The target is a flavin reductase-like domain-containing protein. Its binding site combines an arginine-rich helix near the N-terminus, a second charged helix, and neighbouring strands and loops that carry aromatic side chains.

Target sequence: MGMDSQELRRVMGHFATGVTVVTTRDKDGNPSGLTVNAFNSLSINPPLALICIGKAAECYSLFEESGVFAANLLSEEQEELSRRFATKGIEKFAGVKWRKGQNDVPLLDGAIGYIECKIINQYDGGDHTIYIGEIVNATAADDRPLLFFNGRYRRLSRQEE

Starting nanobody: EVQLLESGGGLVQPGGSLRLSCAASGRTLSDYNLAWFRQAPGKERELVSEINIGGSTNYADSVKGRFTISRDNSKNTLYLQMNSLKPEDTAVYYCNAEDSWTTIDGEYWGQGTLVTVSS

The predicted pose of the binder on its target:
Amino acid sequence: MGMDSQELRRVMGHFATGVTVVTTRDKDGNPSGLTVNAFNSLSINPPLALICIGKAAECYSLFEESGVFAANLLSEEQEELSRRFATKGIEKFAGVKWRKGQNDVPLLDGAIGYIECKIINQYDGGDHTIYIGEIVNATAADDRPLLFFNGRYRRLSRQEE
Amino acid sequence: EVQLLESGGGLVQPGGSLRLSCAASGRTLSDYNLAWFRQAPGKERELVSEINIGGSTNYADSVKGRFTISRDNSKNTLYLQMNSLKPEDTAVYYCNAEDSWTTIDGEYWGQGTLVTVSS
Repeated sequence: MGMDSQELRRVMGHFATGVTVVTTRDKDGNPSGLTVNAFNSLSINPPLALICIGKAAECYSLFEESGVFAANLLSEEQEELSRRFATKGIEKFAGVKWRKGQNDVPLLDGAIGYIECKIINQYDGGDHTIYIGEIVNATAADDRPLLFFNGRYRRLSRQEE
Repeated sequence: EVQLLESGGGLVQPGGSLRLSCAASGRTLSDYNLAWFRQAPGKERELVSEINIGGSTNYADSVKGRFTISRDNSKNTLYLQMNSLKPEDTAVYYCNAEDSWTTIDGEYWGQGTLVTVSS
């Protein structure tokens, strides 16, 4: 019935991406998040981004509950942070340095960029939900990204000055 | 969800061999990128070997030519064949499975199995 899931996963893994940790919070301000590479820019006017969140994610319900998220664009030095936020059943924020951004979204120290959003729409995407975020703040650092390609974390080659 | 259980660790003399196994339950390993990591006392956890969904393998330079990663989908098990073992291979070895869909969501770890190579 339809495409083989192994082949689909293999083929889609050839689309190289950056890596984010998408963060949100509960009603009491406690931070939560997960590793996501299904992040895209969407619009300049108005300024919009999108994320795709798996319905089986531990923090899935918090996105609708809080109505906010941040995409933390990971640096090449943050592979372990990525693996941490991809691991279920642990205290993801224990020992992790973070601060509050706009609307109290958690921002993870050391990222190369931060896209802070209010959720303005959501759409059913099968086993994921697409959230459309209005960008309320965006910052970046001049640093090297963590990449993911063909099932492996990757790094850019060093660029001379 | 997938649960991972390593076995096959133990004490071995330099030059010896061991075969580590990682049995999976809950879901098939065929949907995951798989890896072995190790952590020696006082050191950071390091990648030892990996095999992606497509069957492509990769090895740390320190083990290349001595270790072989493989999977047996019929037994839902990942293996690491370790030959020509050296004292510096002493570590706790961890099995790792990573869901490679559009979100890097669902990374799973075993509890680890100890390998001691004693001269």

Residues are numbered sequentially along each chain rather than by an antibody scheme. All structures and binding effects here are computed, not observed. Each candidate makes swaps in the nanobody and is compared with the working design, the best so far.

The first candidate combines D31W in CDR1 with E107D in CDR3, and predicted affinity decreases sharply. D31 hydrogen-bonds to target S5 and lies against R9, while E107 forms a salt bridge with target R83. Added bulk or a shorter acid could disturb these contacts, but the candidate has no reliable pose to check.

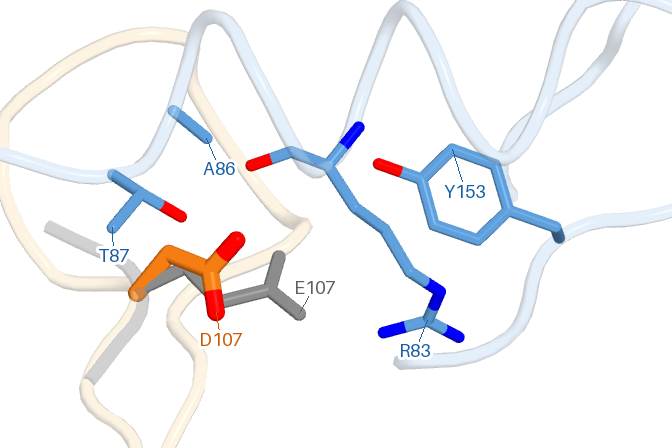
E107D overlaid on the earlier pose near target R83 and A86, with the old side chain gray, the new one orange and target residues blue. The close-ups each come from a single predicted structure, whose polar contacts are dashed; the discussion ignores those that don't recur across predictions.

T102D with T103I, both in CDR3, is predicted to impair binding severely. T102 only grazes target N37, A38 and H128, and T103 rests on target V36. The model cannot place this candidate with confidence, so the cause is unclear.

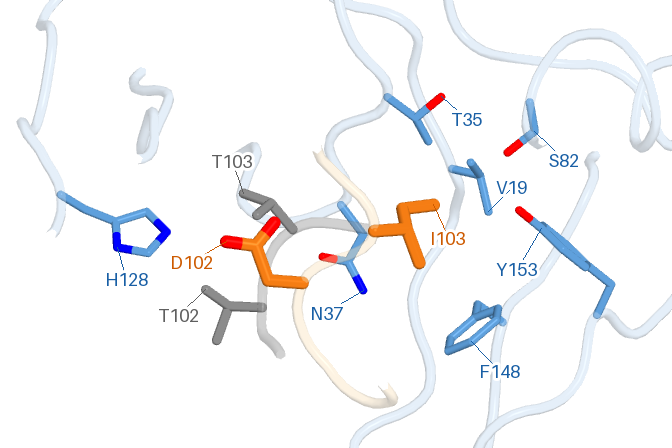
T102D and T103I overlaid on the earlier pose near target T35, N37 and H128.

Pairing D31N with G54D in CDR2 is expected to reduce affinity greatly. One swap removes a negative charge beside target R9, and the other adds a side chain to a flexible glycine near target R10. The pose is again too uncertain to separate their effects.

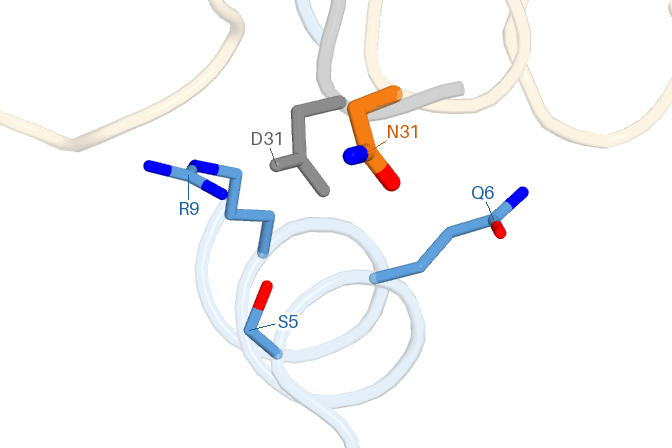
D31N beside target S5, Q6 and R9.

With N52K in CDR2 and E98K in CDR3, predicted affinity decreases steeply. N52 hydrogen-bonds to the backbone of target N150, and E98 lies against target F148. Lysines may be repelled by nearby target R152 and R83, though no dependable pose confirms this.

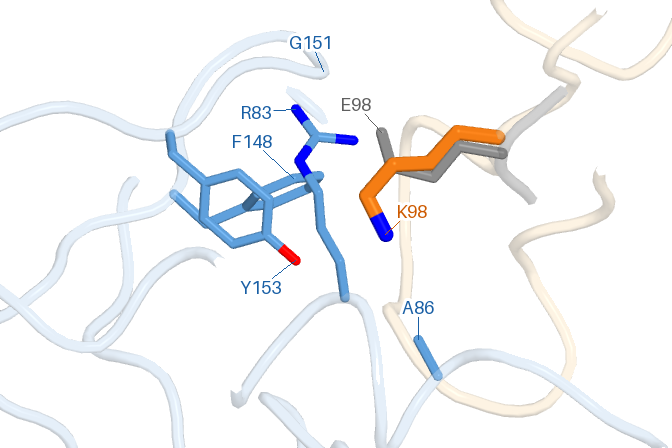
E98K near target R83, F148 and Y153.

I104L in CDR3 leaves predicted affinity essentially unchanged. Where isoleucine made only glancing contact, leucine packs against target T35 and N37 and forms a backbone hydrogen bond with T35. Framework E1 loses its salt bridge to target K88, perhaps offsetting the gain. The starting nanobody remains the working design.

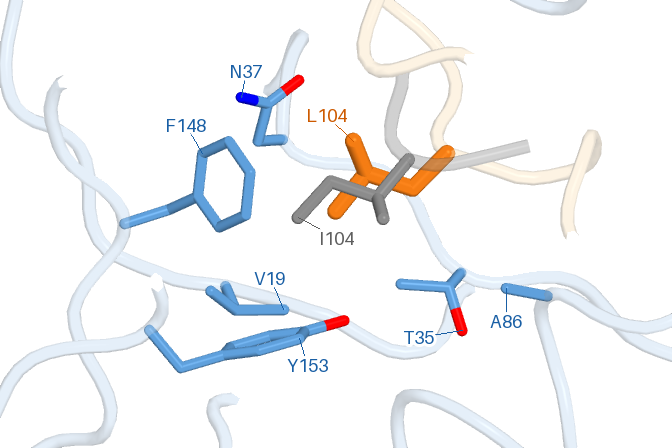
I104L beside target T35 and N37.

N52D together with I104K is predicted to impair binding strongly. D52 loses the hydrogen bond to target N150, plausibly because aspartate lacks asparagine's donor group. K104 settles against target T35 and F148, a possibly costly place for a charge, and E98 loses contact with F148.

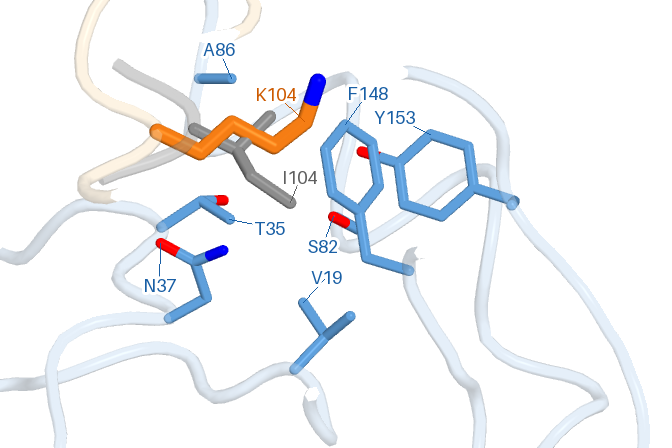
I104K near target T35 and F148.

E107L is expected to enhance affinity. Leucine gives up the salt bridge to target R83 but keeps the packing against R83 and A86 and the backbone hydrogen bond to A86. Binder D105 also reaches target A57. Nonpolar contact with alanine and the arginine's hydrocarbon stem seems to matter more here than charge pairing. This becomes the working design.

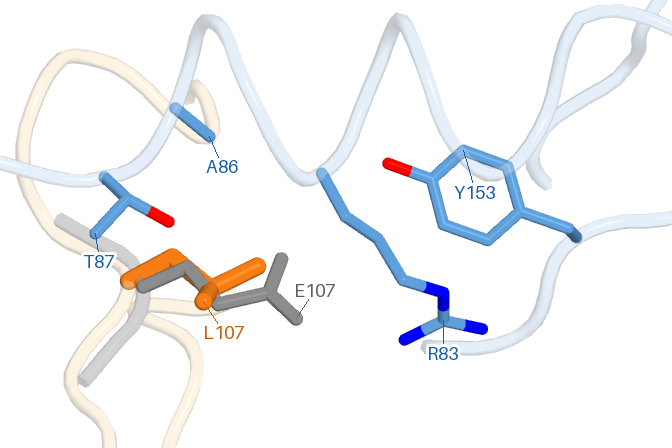
E107L beside target R83, A86 and T87.

Under S56Y in CDR2, predicted affinity decreases. Serine hydrogen-bonds to target R152 through both backbone and side chain, whereas tyrosine loses these bonds and leans on target N150. The ring appears to be a poor trade for a small polar group.

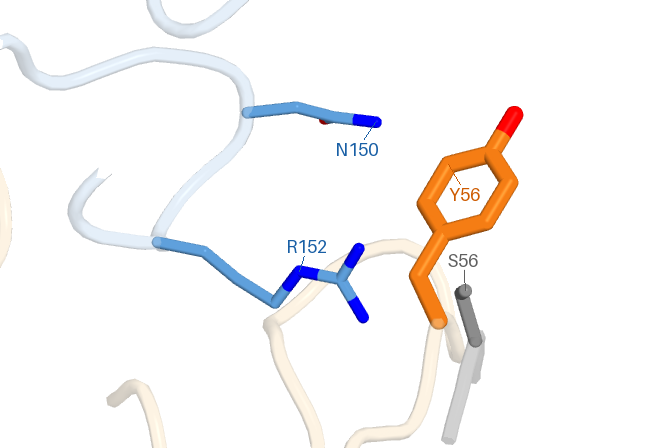
S56Y near target N150 and R152.

Combining E98F with I104L is predicted to improve binding. F98 extends the contact with target F148 to A86 and Y153, placing a ring in an aromatic, nonpolar patch, and binder S100 now meets F148 too. L104 again lies on target T35 and N37. Since I104L alone was neutral in the starting nanobody, F98 is the likelier contributor. Both swaps join the working design.

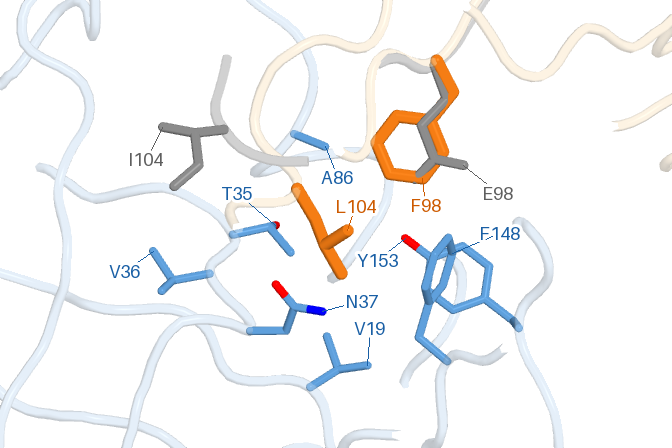
E98F and I104L among target T35, N37, A86, F148 and Y153.

With T103N and L104D, predicted affinity increases. T103 had only light contacts, but N103 packs against target V36 and hydrogen-bonds to the backbones of target N37 and G54. D104 leaves target T35 for G54, A56 and A57, while binder T102 and D105 gain hydrogen bonds to target H128 and E58. The polar pair seems to reseat CDR3, outweighing F98's lost contact with target Y153. Neither swap can be credited alone, and both are carried forward.

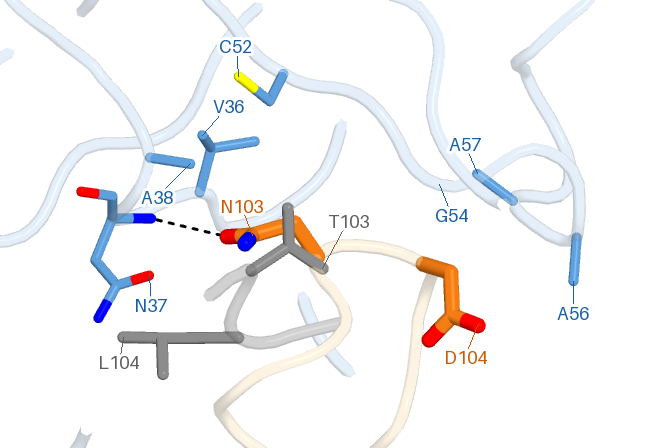
T103N and L104D near target V36, N37, G54, A56 and A57.

S30N in CDR1 plus L107W is expected to reduce affinity. Position 30 only brushes target Q6 either way. Tryptophan trades target T87 for Y153, while binder F98 and G106 lose their packing and backbone hydrogen bond, respectively, with target A86. The large ring may crowd its neighbours.

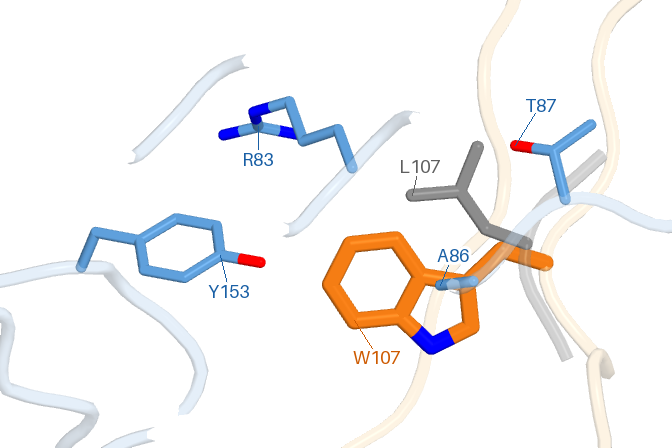
L107W near target R83, A86, T87 and Y153.

D105V in CDR3 is predicted to impair binding drastically. Aspartate forms a salt bridge with target K92, lies against K88 and hydrogen-bonds to the backbone of E58. Valine keeps none of this, and binder N103 loses its bonds to target N37 and G54. D105 therefore appears to anchor the reseated loop.

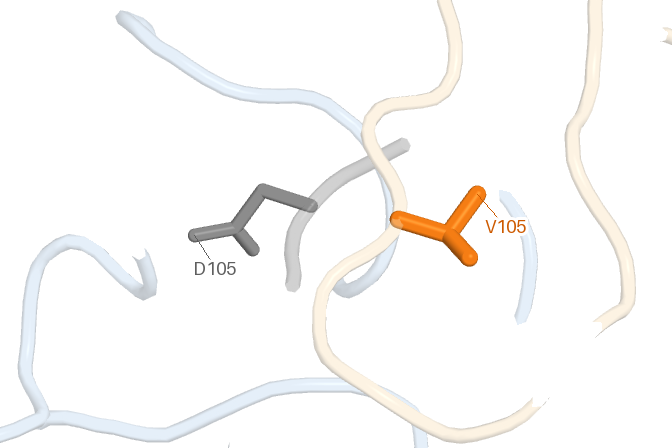
D105V with the old binder overlaid on the new pose, where no target residue is close enough to draw.

D31L with N103D is expected to have little effect on affinity. L31 exchanges a hydrogen bond to target S5 and a salt bridge to R9 for packing on Q6 and R9. D103 keeps the contacts of N103, suggesting that either small polar side chain fits. The working design stays as it is.

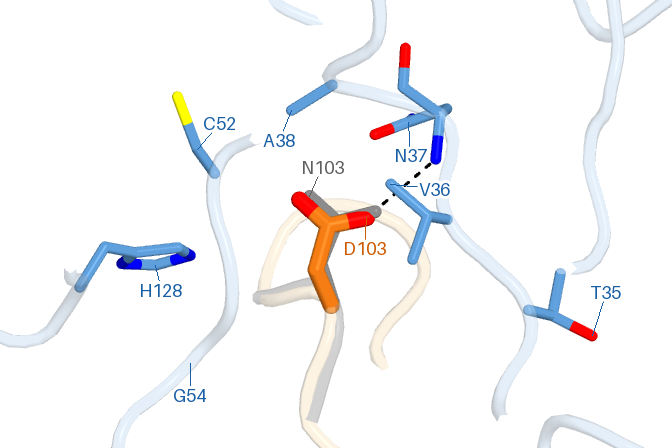
N103D beside target V36, N37 and G54.

For N103Y and D105R, predicted affinity decreases greatly. Y103 abandons target N37 and G54 for T35, A86, F148 and Y153. R105 loses the pairing with target K92 and ends up near R9, another positive charge. Bulk and charge reversal together probably dislodge the loop.

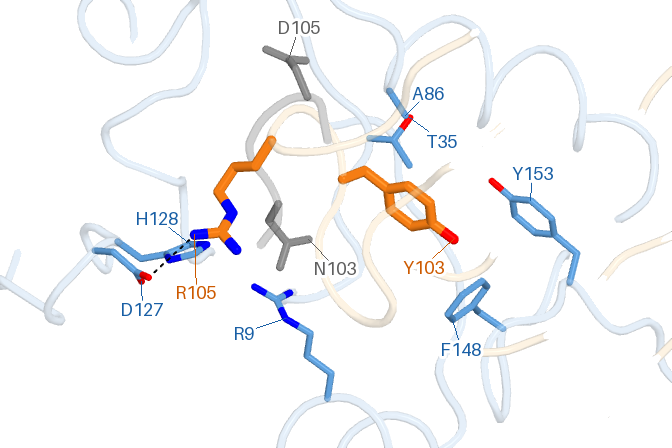
N103Y and D105R near target R9, T35, F148 and Y153.

T102Q makes no appreciable difference to predicted affinity. The hydrogen bond to target H128 comes from the binder's backbone, so it survives the swap. Glutamine adds packing against H128 to no evident benefit, and threonine stays.

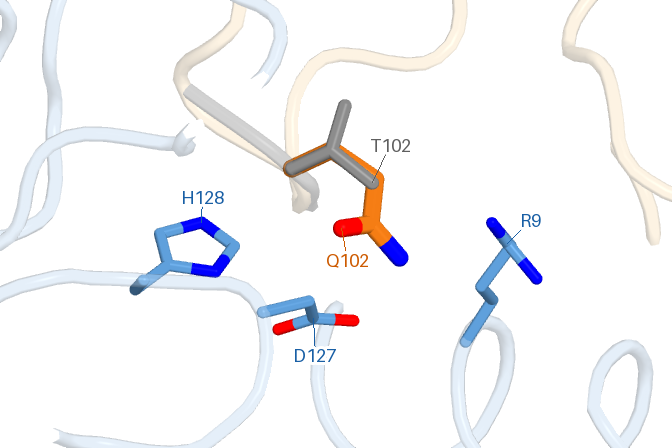
T102Q near target R9, D127 and H128.

N52D alongside W101F in CDR3 is predicted to impair binding. D52 gains a salt bridge with target R152 but again lacks the hydrogen bond to N150. F101 still touches target R9 and M12, with a smaller ring, and binder L107 loses contact with target T87. Either swap could be responsible.

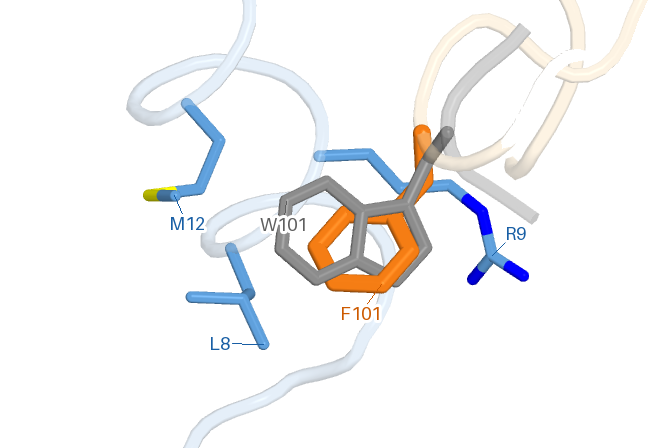
W101F near target L8, R9 and M12.

S30Q is expected to leave affinity about level. Like serine, glutamine only skims target Q6, which suggests a peripheral position. Elsewhere, W101 gains contact with target L8 and framework W109 loses a hydrogen bond to target T87. The swap is not kept.

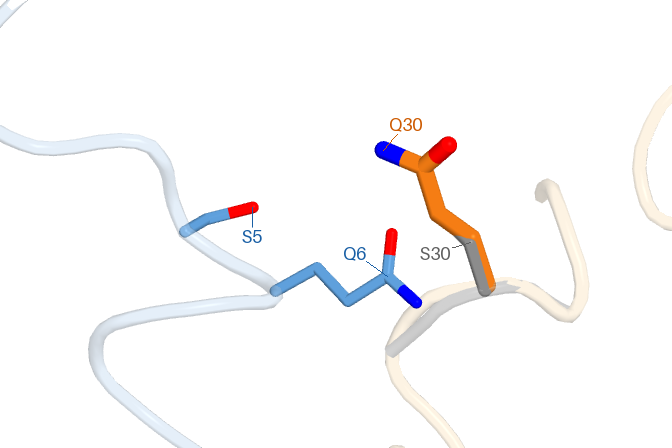
S30Q near target S5 and Q6.

D104L with L107V is expected to reduce affinity substantially. L104 returns to target T35 and N37, leaving G54, A56 and A57, and binder T102 loses its bond to target H128. The shorter V107 holds target A86 but no longer reaches R83 or T87. Both losses may contribute.

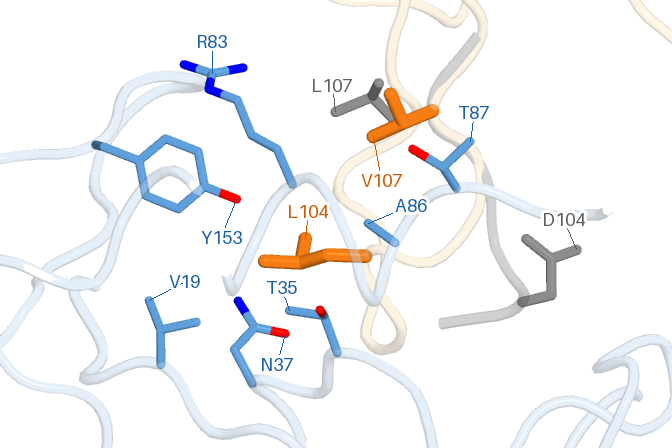
D104L and L107V near target T35, N37, R83 and A86, with the old binder overlaid on the new pose.

The best design overall carries E98F, T103N, I104D and E107L. It has a confidently modelled interface and is predicted to bind much more strongly than the starting nanobody.

Final nanobody: EVQLLESGGGLVQPGGSLRLSCAASGRTLSDYNLAWFRQAPGKERELVSEINIGGSTNYADSVKGRFTISRDNSKNTLYLQMNSLKPEDTAVYYCNAFDSWTNDDGLYWGQGTLVTVSS

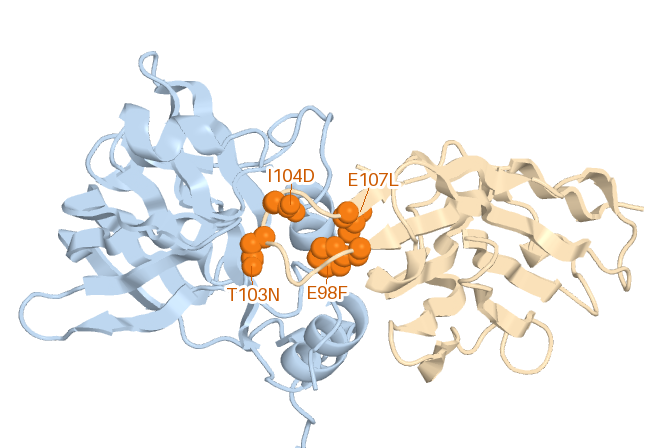
The final complex, with the target pale blue, the binder pale orange and the side chains changed from the start as orange spheres.

The predictions favor a CDR3 that divides the work. Its flanks are nonpolar, with phenylalanine at 98 against target A86 and F148 and leucine at 107 across target R83, A86 and T87. Its tip is small and polar, with asparagine or aspartate at 103 bonding to the target backbone, aspartate at 104 beside target A56 and A57, and aspartate at 105 paired with target K92.

Around these, the favored design keeps D99 and W101 against target R9, N52 bonded to target N150, and E50 and S56 engaging target R152. Positions 30, 31 and 102 tolerate some swaps without predicted gain. The predictions argue most directly against valine at 105 and tyrosine at 56. On the weaker evidence of paired swaps, they also disfavor new positive charges, replacing N52, a bulky ring at 103, and side chains larger or shorter than leucine at 107.